# Mutating a nanobody against a Lentilactobacillus 2'-5' RNA ligase

Target, the ligase (possibly one domain of it): MMRSILIFPKLKNIELIQDVRKEIDPLYPHIRPHISLVFPFDSAAPDHDLIDQLSTTLASFPSFDATFSRVTGDPRSGYIWLAANKGRAEIQSIHDQLYSNPLLAPFKRNDLPYIPHITIGQVQSRKQAQIEISKLQLKGFHCSTRINTVSIERILESDDSDEFYQQKLI

Starting binder, a 118-residue nanobody: QVQLVETGGGLVQPGGSLKLSCAASGSRISLYKMGWYRQAPGKQRELVATMDSVGRTYSEDSVKGRFTISRDNAKNTVYLQMNSLKPEDTAVYYCNANSLRIIGLEYWGQGTQVTVSS

Modelled complex:
């Protein structure tokens, strides 16, 4: 069963992000804008075990403000995203605490740094990625939100996101 | 965790055709931008063609019109149909999976040899 743990941020200007994603993000039809915390993993663990671990891990984690304004990415892989500024350390801390959990630790990648972000595109070549990043930087995106909820999704056979649990922060 | 195994390489005459297969295990290919790369002796590995999760394709100019990338999600397999083969297409062909959800995560197969000669 493919699942992940993520944040669905509440963004006032979400339509500006969705307009970009519709054109250049192949995940647009499958999942709304999100911040990945535990990347997709295939596990036989029951849903209630994941819910219990998430609830225990985050029981005393405080809500926090976050901003996303810098368009960057990984042009080699074609990724384009809004990088976290305010709230970056808190998102990182949630990521690290979740992966310290025995149910999730086996799925942690140690070969790449974690960069808190909202993906807005994935294009086919490095050249295309560089062009899109430059164009989007001129738009001056600025997104602010309060992070107060962490979600668990099931990734359906259609690749659609099925959010089945929400853990509130304090 | 994703394993990619290429098959279908071989020796073929100029003007001939081959169909390469890349069988994936450990994850669904629909979660990846799938691609074919090639490396000729003494040259750098170069992109040939890609397909993203929604079926958008890209092909390099040197193979456009001759090579077609496709997939079968039920078989968890990506293909490269190669037509009108030229001696310049001689290379080791590699399958690549680049994650749509995990930045910088990619997997490579071990490659399959394609040789085009009379």
């Amino acid at each position: 069963m493919m699942r992940s743990i993520l944040i669905f941020p509440k963004l006032k200007n979400i339509e500006l992000i969705q307009d970009v994603r519709k054109e250049i993000d192949p995940l647009y039809p499958h999942i709304r804008p999100h911040i990945s915390l535990v990347f997709p993993f295939d596990s036989a663990a029951p849903d209630h075990d994941l819910i219990d671990q998430l609830s225990t891990t985050l029981a005393s984690f405080p809500s926090f403000d976050a901003t996303f304004s810098r368009v960057t990415g990984d042009p080699r892989s074609g990724y384009i995203w809004l990088a976290a500024n305010k709230g970056r350390a808190e998102i990182q801390s949630i990521h690290d605490q979740l992966y310290s959990n025995p149910l999730l630790a086996p799925f942690k990648r140690n070969d790449l740094p974690y960069i808190p972000h909202i993906t807005i595109g994935q294009v086919q070549s490095r050249k295309q990625a560089q062009i899109e990043i430059s164009k989007l930087q001129l738009k001056g995106f600025h997104c602010s939100t309060r992070i107060n909820t962490v979600s668990i999704e099931r990734i359906l056979e259609s690749d659609d996101s099925d959010e089945f649990y929400q853990q509130k922060l304090i | 965790q994703v394993q990619l195994v290429e098959t279908g390489g071989g020796l073929v005459q100029p003007g001939g055709s081959l169909k390469l297969s890349c069988a994936a295990s450990g994850s669904r290919i629909s979660l990846y931008k799938m691609g074919w790369y090639r490396q000729a002796p003494g040259k750098q590995r170069e992109l040939v063609a890609t397909m993203d999760s929604v079926g958008r394709t890209y092909s390099e100019d040197s193979v456009k019109g001759r090579f077609t990338i496709s997939r079968d999600n039920a078989k968890n397999t990506v293909y490269l149909q190669m037509n009108s083969l030229k001696p310049e297409d001689t290379a080791v062909y590699y399958c690549n999976a680049n994650s749509l959800r995990i930045i910088g995560l990619e997997y490579w197969g071990q490659g399959t040899q394609v040789t085009v000669s009379s």

The site on the target has a hydrophobic, largely aromatic patch (L27, F39, P40, Y79, W81), which the binder's CDR3 covers. CDR2 lies against target P26 and the polar loop around Q124, while CDR1 reaches the acidic D159. Numbering is sequential along each chain and follows no antibody scheme.

All structures and binding effects here come from a computer model, with nothing measured. Each step puts one binder mutation into the baseline, meaning the best design so far.

## Step 1: L100Q

In CDR3, L100 rests against target L27 and Q122, and its backbone hydrogen-bonds to target Y79. Glutamine brings a predicted gain and joins the baseline.

It keeps the Q122 and Y79 contacts and trades L27 for P26, while binder R101 picks up a salt bridge to target D159. A polar amide probably suits the neighboring Q122 better than leucine does.

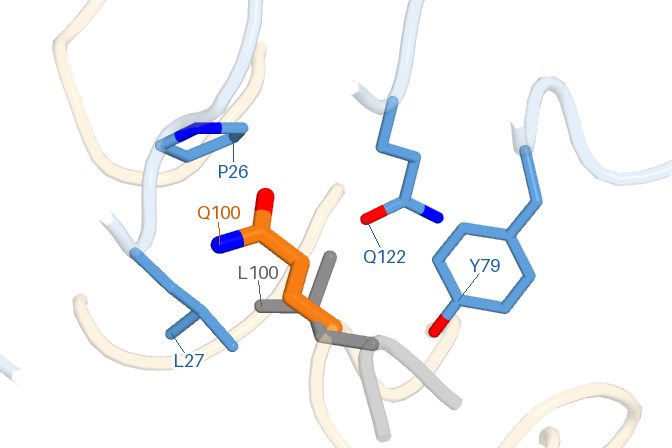
L100Q with target P26, L27, Y79 and Q122; in the close-ups, the old side chain is gray, the new one orange and the target blue. In every panel, a dashed line is a polar contact in that particular model; the text counts only contacts that most of the models share.

## Step 2: D52T

D52, in CDR2, sits against target Q124. The swap to threonine causes a large predicted loss, so aspartate stays.

Threonine touches both V123 and Q124, but the backbone of binder R56 loses its hydrogen bond to Q124, and binder Y58 leaves target Q128. The branched side chain may disturb how CDR2 meets this loop.

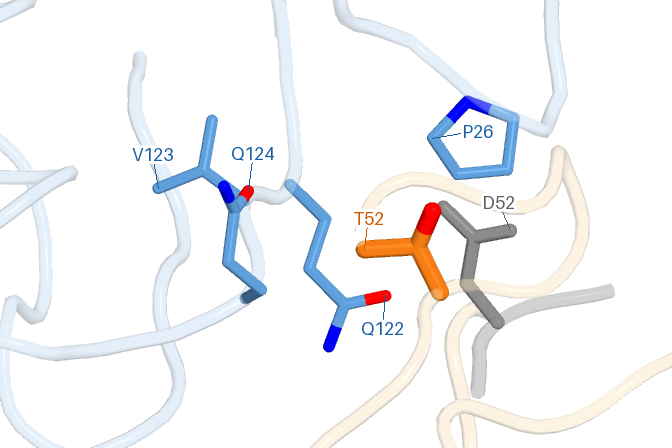
D52T beside target P26, Q122, V123 and Q124.

## Step 3: Y58R

The ring of Y58, also in CDR2, lies across target Q124, S125 and Q128. Arginine is rejected with a large predicted loss.

It only grazes Q124 and S125, and binder K33 loses its hydrogen bonds to the backbone of target S77 and V123. A flat ring likely supports this edge better than a flexible, charged chain.

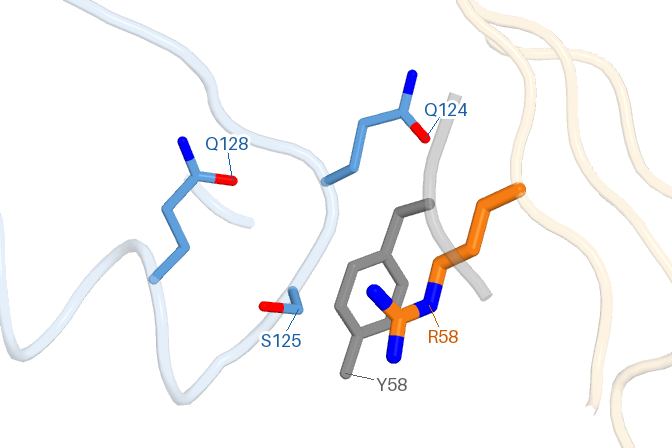
Y58R with target Q124, S125 and Q128.

## Step 4: S53D

CDR2's S53 makes only glancing contact with target P26. Aspartate here means a large predicted loss, and the baseline stands.

The new carboxylate lands near target D159, so charge repulsion is the likely cause. Binder V54 also comes away from P26.

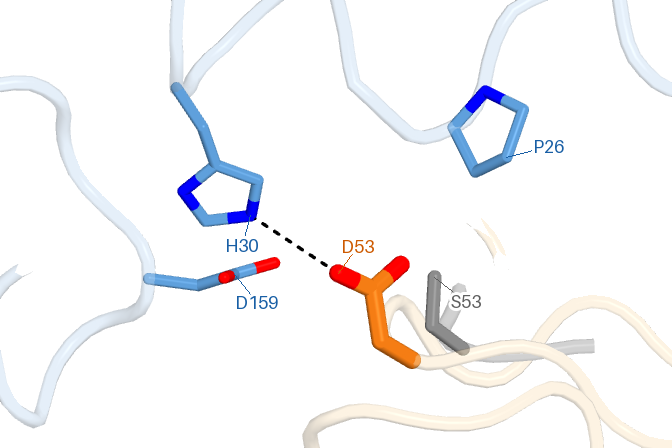
S53D near target P26, H30 and D159.

## Step 5: Q100H

Q100 touches target P26 and Q122, with its backbone bonded to Y79. Histidine leaves predicted binding about level, so glutamine is kept.

The ring contacts P26 and L27 and hydrogen-bonds to Q122, and the Y79 bond survives. Either polar side chain seems to serve here.

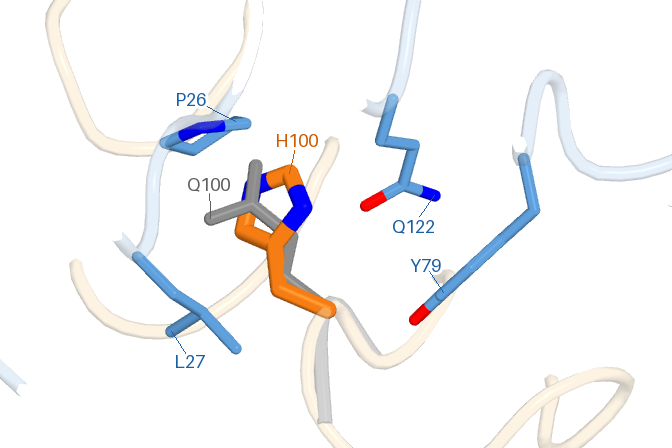
Q100H among target P26, L27, Y79 and Q122.

## Step 6: I103P

In the baseline, CDR3's I103 leans on target Y79 and W81, and its backbone bonds to R109. Proline delivers a large predicted gain and is carried forward.

The R109 bond goes, but the ring now meets F39 as well as Y79 and W81. Elsewhere, binder L47 reaches target S125, T50 bonds to the backbone of target Q124, and the S99 backbone bonds to target Q122. Proline packs well against aromatic rings, and it may also hold CDR3 in a shape that fits.

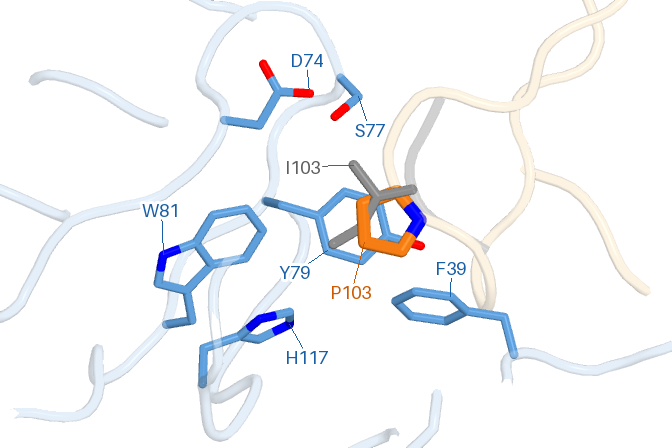
I103P with target F39, D74, S77, Y79, W81 and H117.

## Step 7: P103L

P103 nestles among target F39, Y79 and W81. A large predicted loss follows the change to leucine, and proline remains.

Leucine keeps Y79 and W81 and reaches D74 and L112, but misses F39. Binder T50, S99 and R101 each lose a hydrogen bond. With both isoleucine and leucine trailing proline, shape and rigidity appear to count for more than hydrophobic bulk.

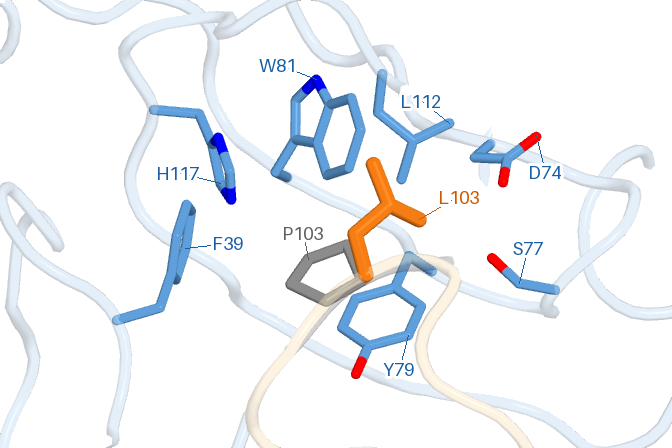
P103L with target F39, D74, S77, Y79, W81, L112 and H117.

## Step 8: G104K

G104, next along CDR3, just brushes target D74, S77 and L112. Lysine produces a predicted loss and is dropped.

It touches L112 and bonds to the backbone of D111, yet binder K33 again loses its bonds to target S77 and V123. Glycine may allow a loop shape that lysine disrupts.

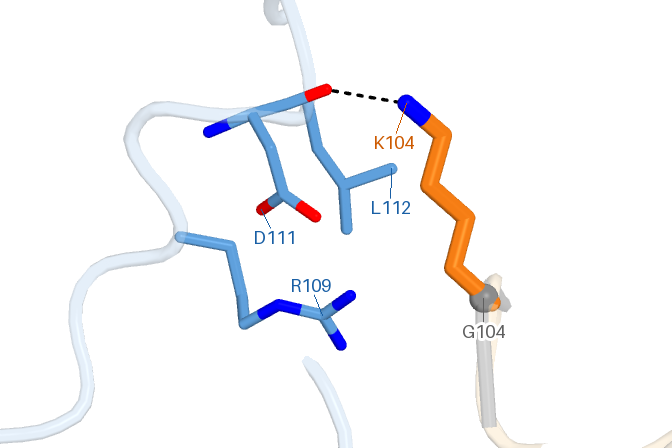
G104K, with the old binder overlaid on the new pose, near target R109, D111 and L112.

## Step 9: L105T

CDR3's L105 has only a faint contact with target R109. With threonine there is no clear predicted change, so leucine stays.

Threonine does hydrogen-bond to R109, but that bond may be worth little more than the bonds to water it replaces.

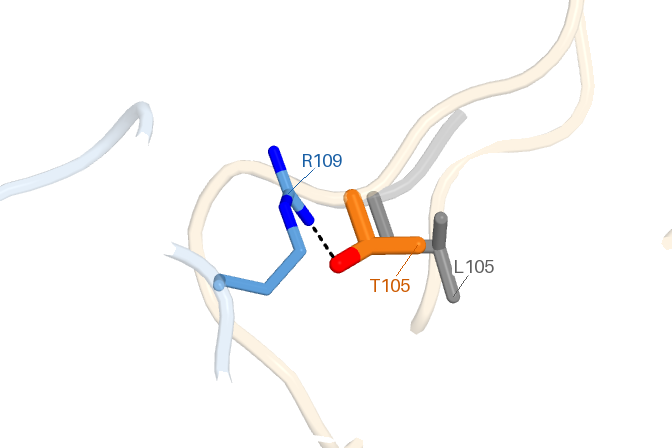
L105T next to target R109.

## Step 10: V54S

V54, in CDR2, rests on target P26. Serine comes out about even in the prediction and is not adopted.

The P26 contact fades, and binder T50 loses its bond to target Q124. Neither seems to contribute much.

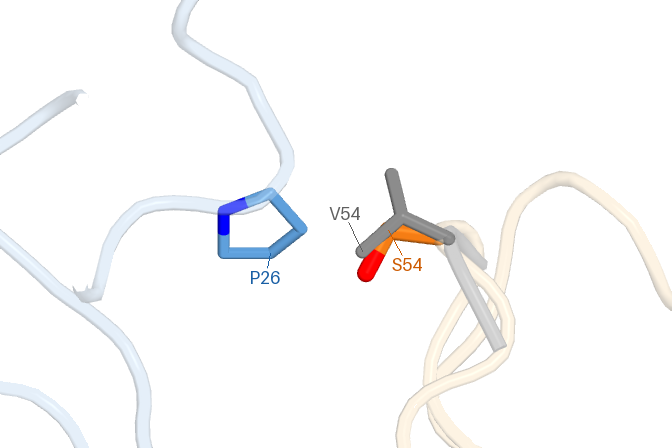
V54S beside target P26.

## Step 11: N98L

N98, in CDR3, lies against target S77. The result for leucine is a predicted loss, which leaves asparagine in place.

Leucine still touches S77. The T50 bond to target Q124 disappears, but it did so without penalty in step 10, so the contacts don't explain this result. A polar side chain may simply suit the surroundings better.

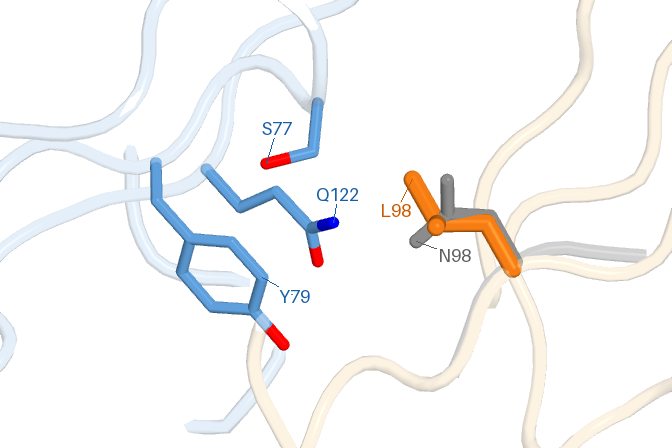
N98L with target S77, Y79 and Q122.

## Step 12: V54G

This mutation removes the valine side chain that touches target P26. Predicted binding is essentially unchanged, and the baseline keeps valine.

Glycine has no lasting target contact, and binder T50 again loses its bond. Like serine, it suggests that this side chain carries little of the interface.

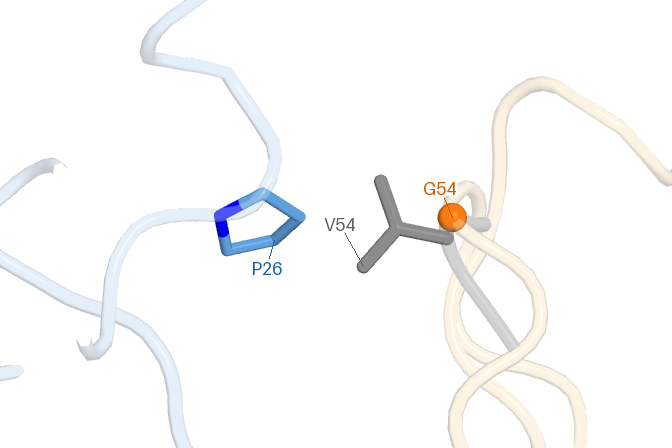
V54G beside target P26.

## Step 13: R101Y

R101, in CDR3, lies along target L27, P40 and I155 and forms salt bridges with E153 and D159. Its backbone bonds to Y79. Tyrosine gives a predicted gain and enters the baseline.

The salt bridges go, while the hydrophobic contacts and the Y79 bond remain. In CDR1, R28 and S30 regain their starting interactions with target D159, and R28 bonds to the L156 backbone again. The ring probably suits the nonpolar surface, and it may free D159 for CDR1.

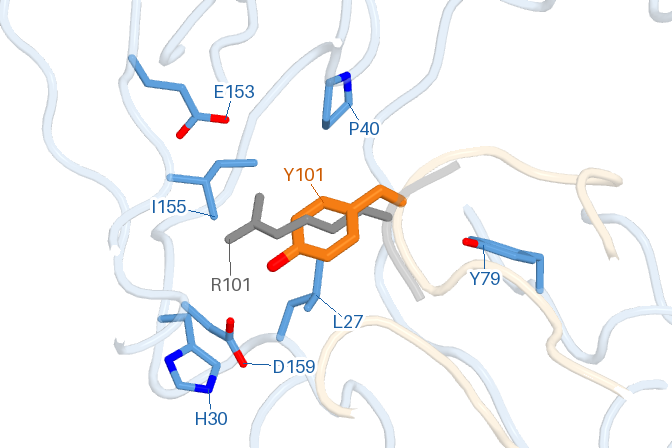
R101Y with target L27, H30, P40, Y79, E153, I155 and D159.

## Step 14: L31M

CDR1's L31 contacts target M2 and D159. Methionine yields neither a predicted gain nor a loss, so leucine is retained.

It keeps M2 and lets go of D159. The two similarly sized nonpolar side chains look interchangeable here.

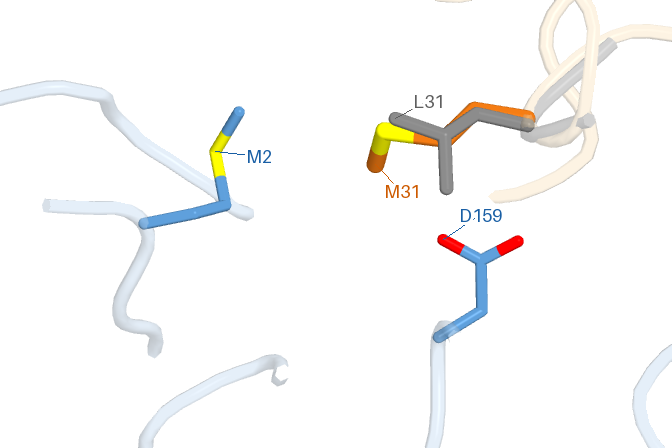
L31M near target M2 and D159.

## Step 15: I102Y

I102, in CDR3, touches target F39. The prediction for tyrosine roughly matches the baseline, which keeps isoleucine.

Tyrosine holds F39, extends to R109 and L112, and bonds to the R109 backbone, while binder L31 loses target M2. The contacts alone don't show why the extra reach earns nothing.

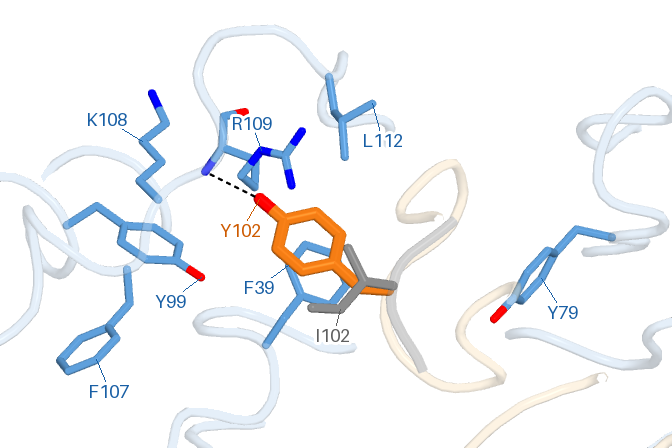
I102Y with target F39, Y79, Y99, F107, K108, R109 and L112.

## The final design: L100Q+R101Y+I103P

The best design carries three CDR3 mutations. It shows a large predicted gain over the start, and its interface is modelled with confidence.

Final sequence: QVQLVETGGGLVQPGGSLKLSCAASGSRISLYKMGWYRQAPGKQRELVATMDSVGRTYSEDSVKGRFTISRDNAKNTVYLQMNSLKPEDTAVYYCNANSQYIPGLEYWGQGTQVTVSS

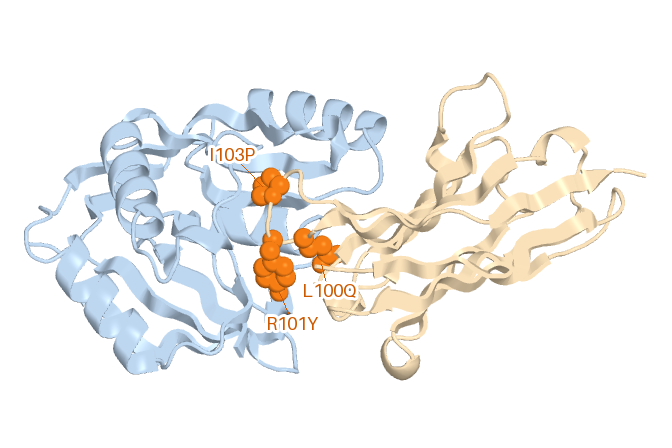
The final complex, with the target pale blue, the binder pale orange and the side chains that differ from the start as orange spheres.

## What this target wants

The predictions favor a CDR3 shaped to the hydrophobic patch. That means proline at binder position 103 against target F39, Y79 and W81, and tyrosine at 101 over target L27, P40 and I155. Position 100 does best with polar glutamine or histidine, and the backbone of binder residues 99 to 101 bonds to target Y79.

Around that core, the model favors keeping binder N98 and G104, along with D52 and Y58 against the target's Q124 loop. Binder R28 and S30 engage target D159, and K33 bonds to the target backbone, though none of these three was mutated. Binder positions 31, 54, 102 and 105 tolerate the substitutions tried.

The predictions argue against an acid at 53 near target D159, threonine at 52, arginine at 58, leucine at 98 or 103, and lysine at 104. An added contact or hydrogen bond does not by itself bring a predicted gain.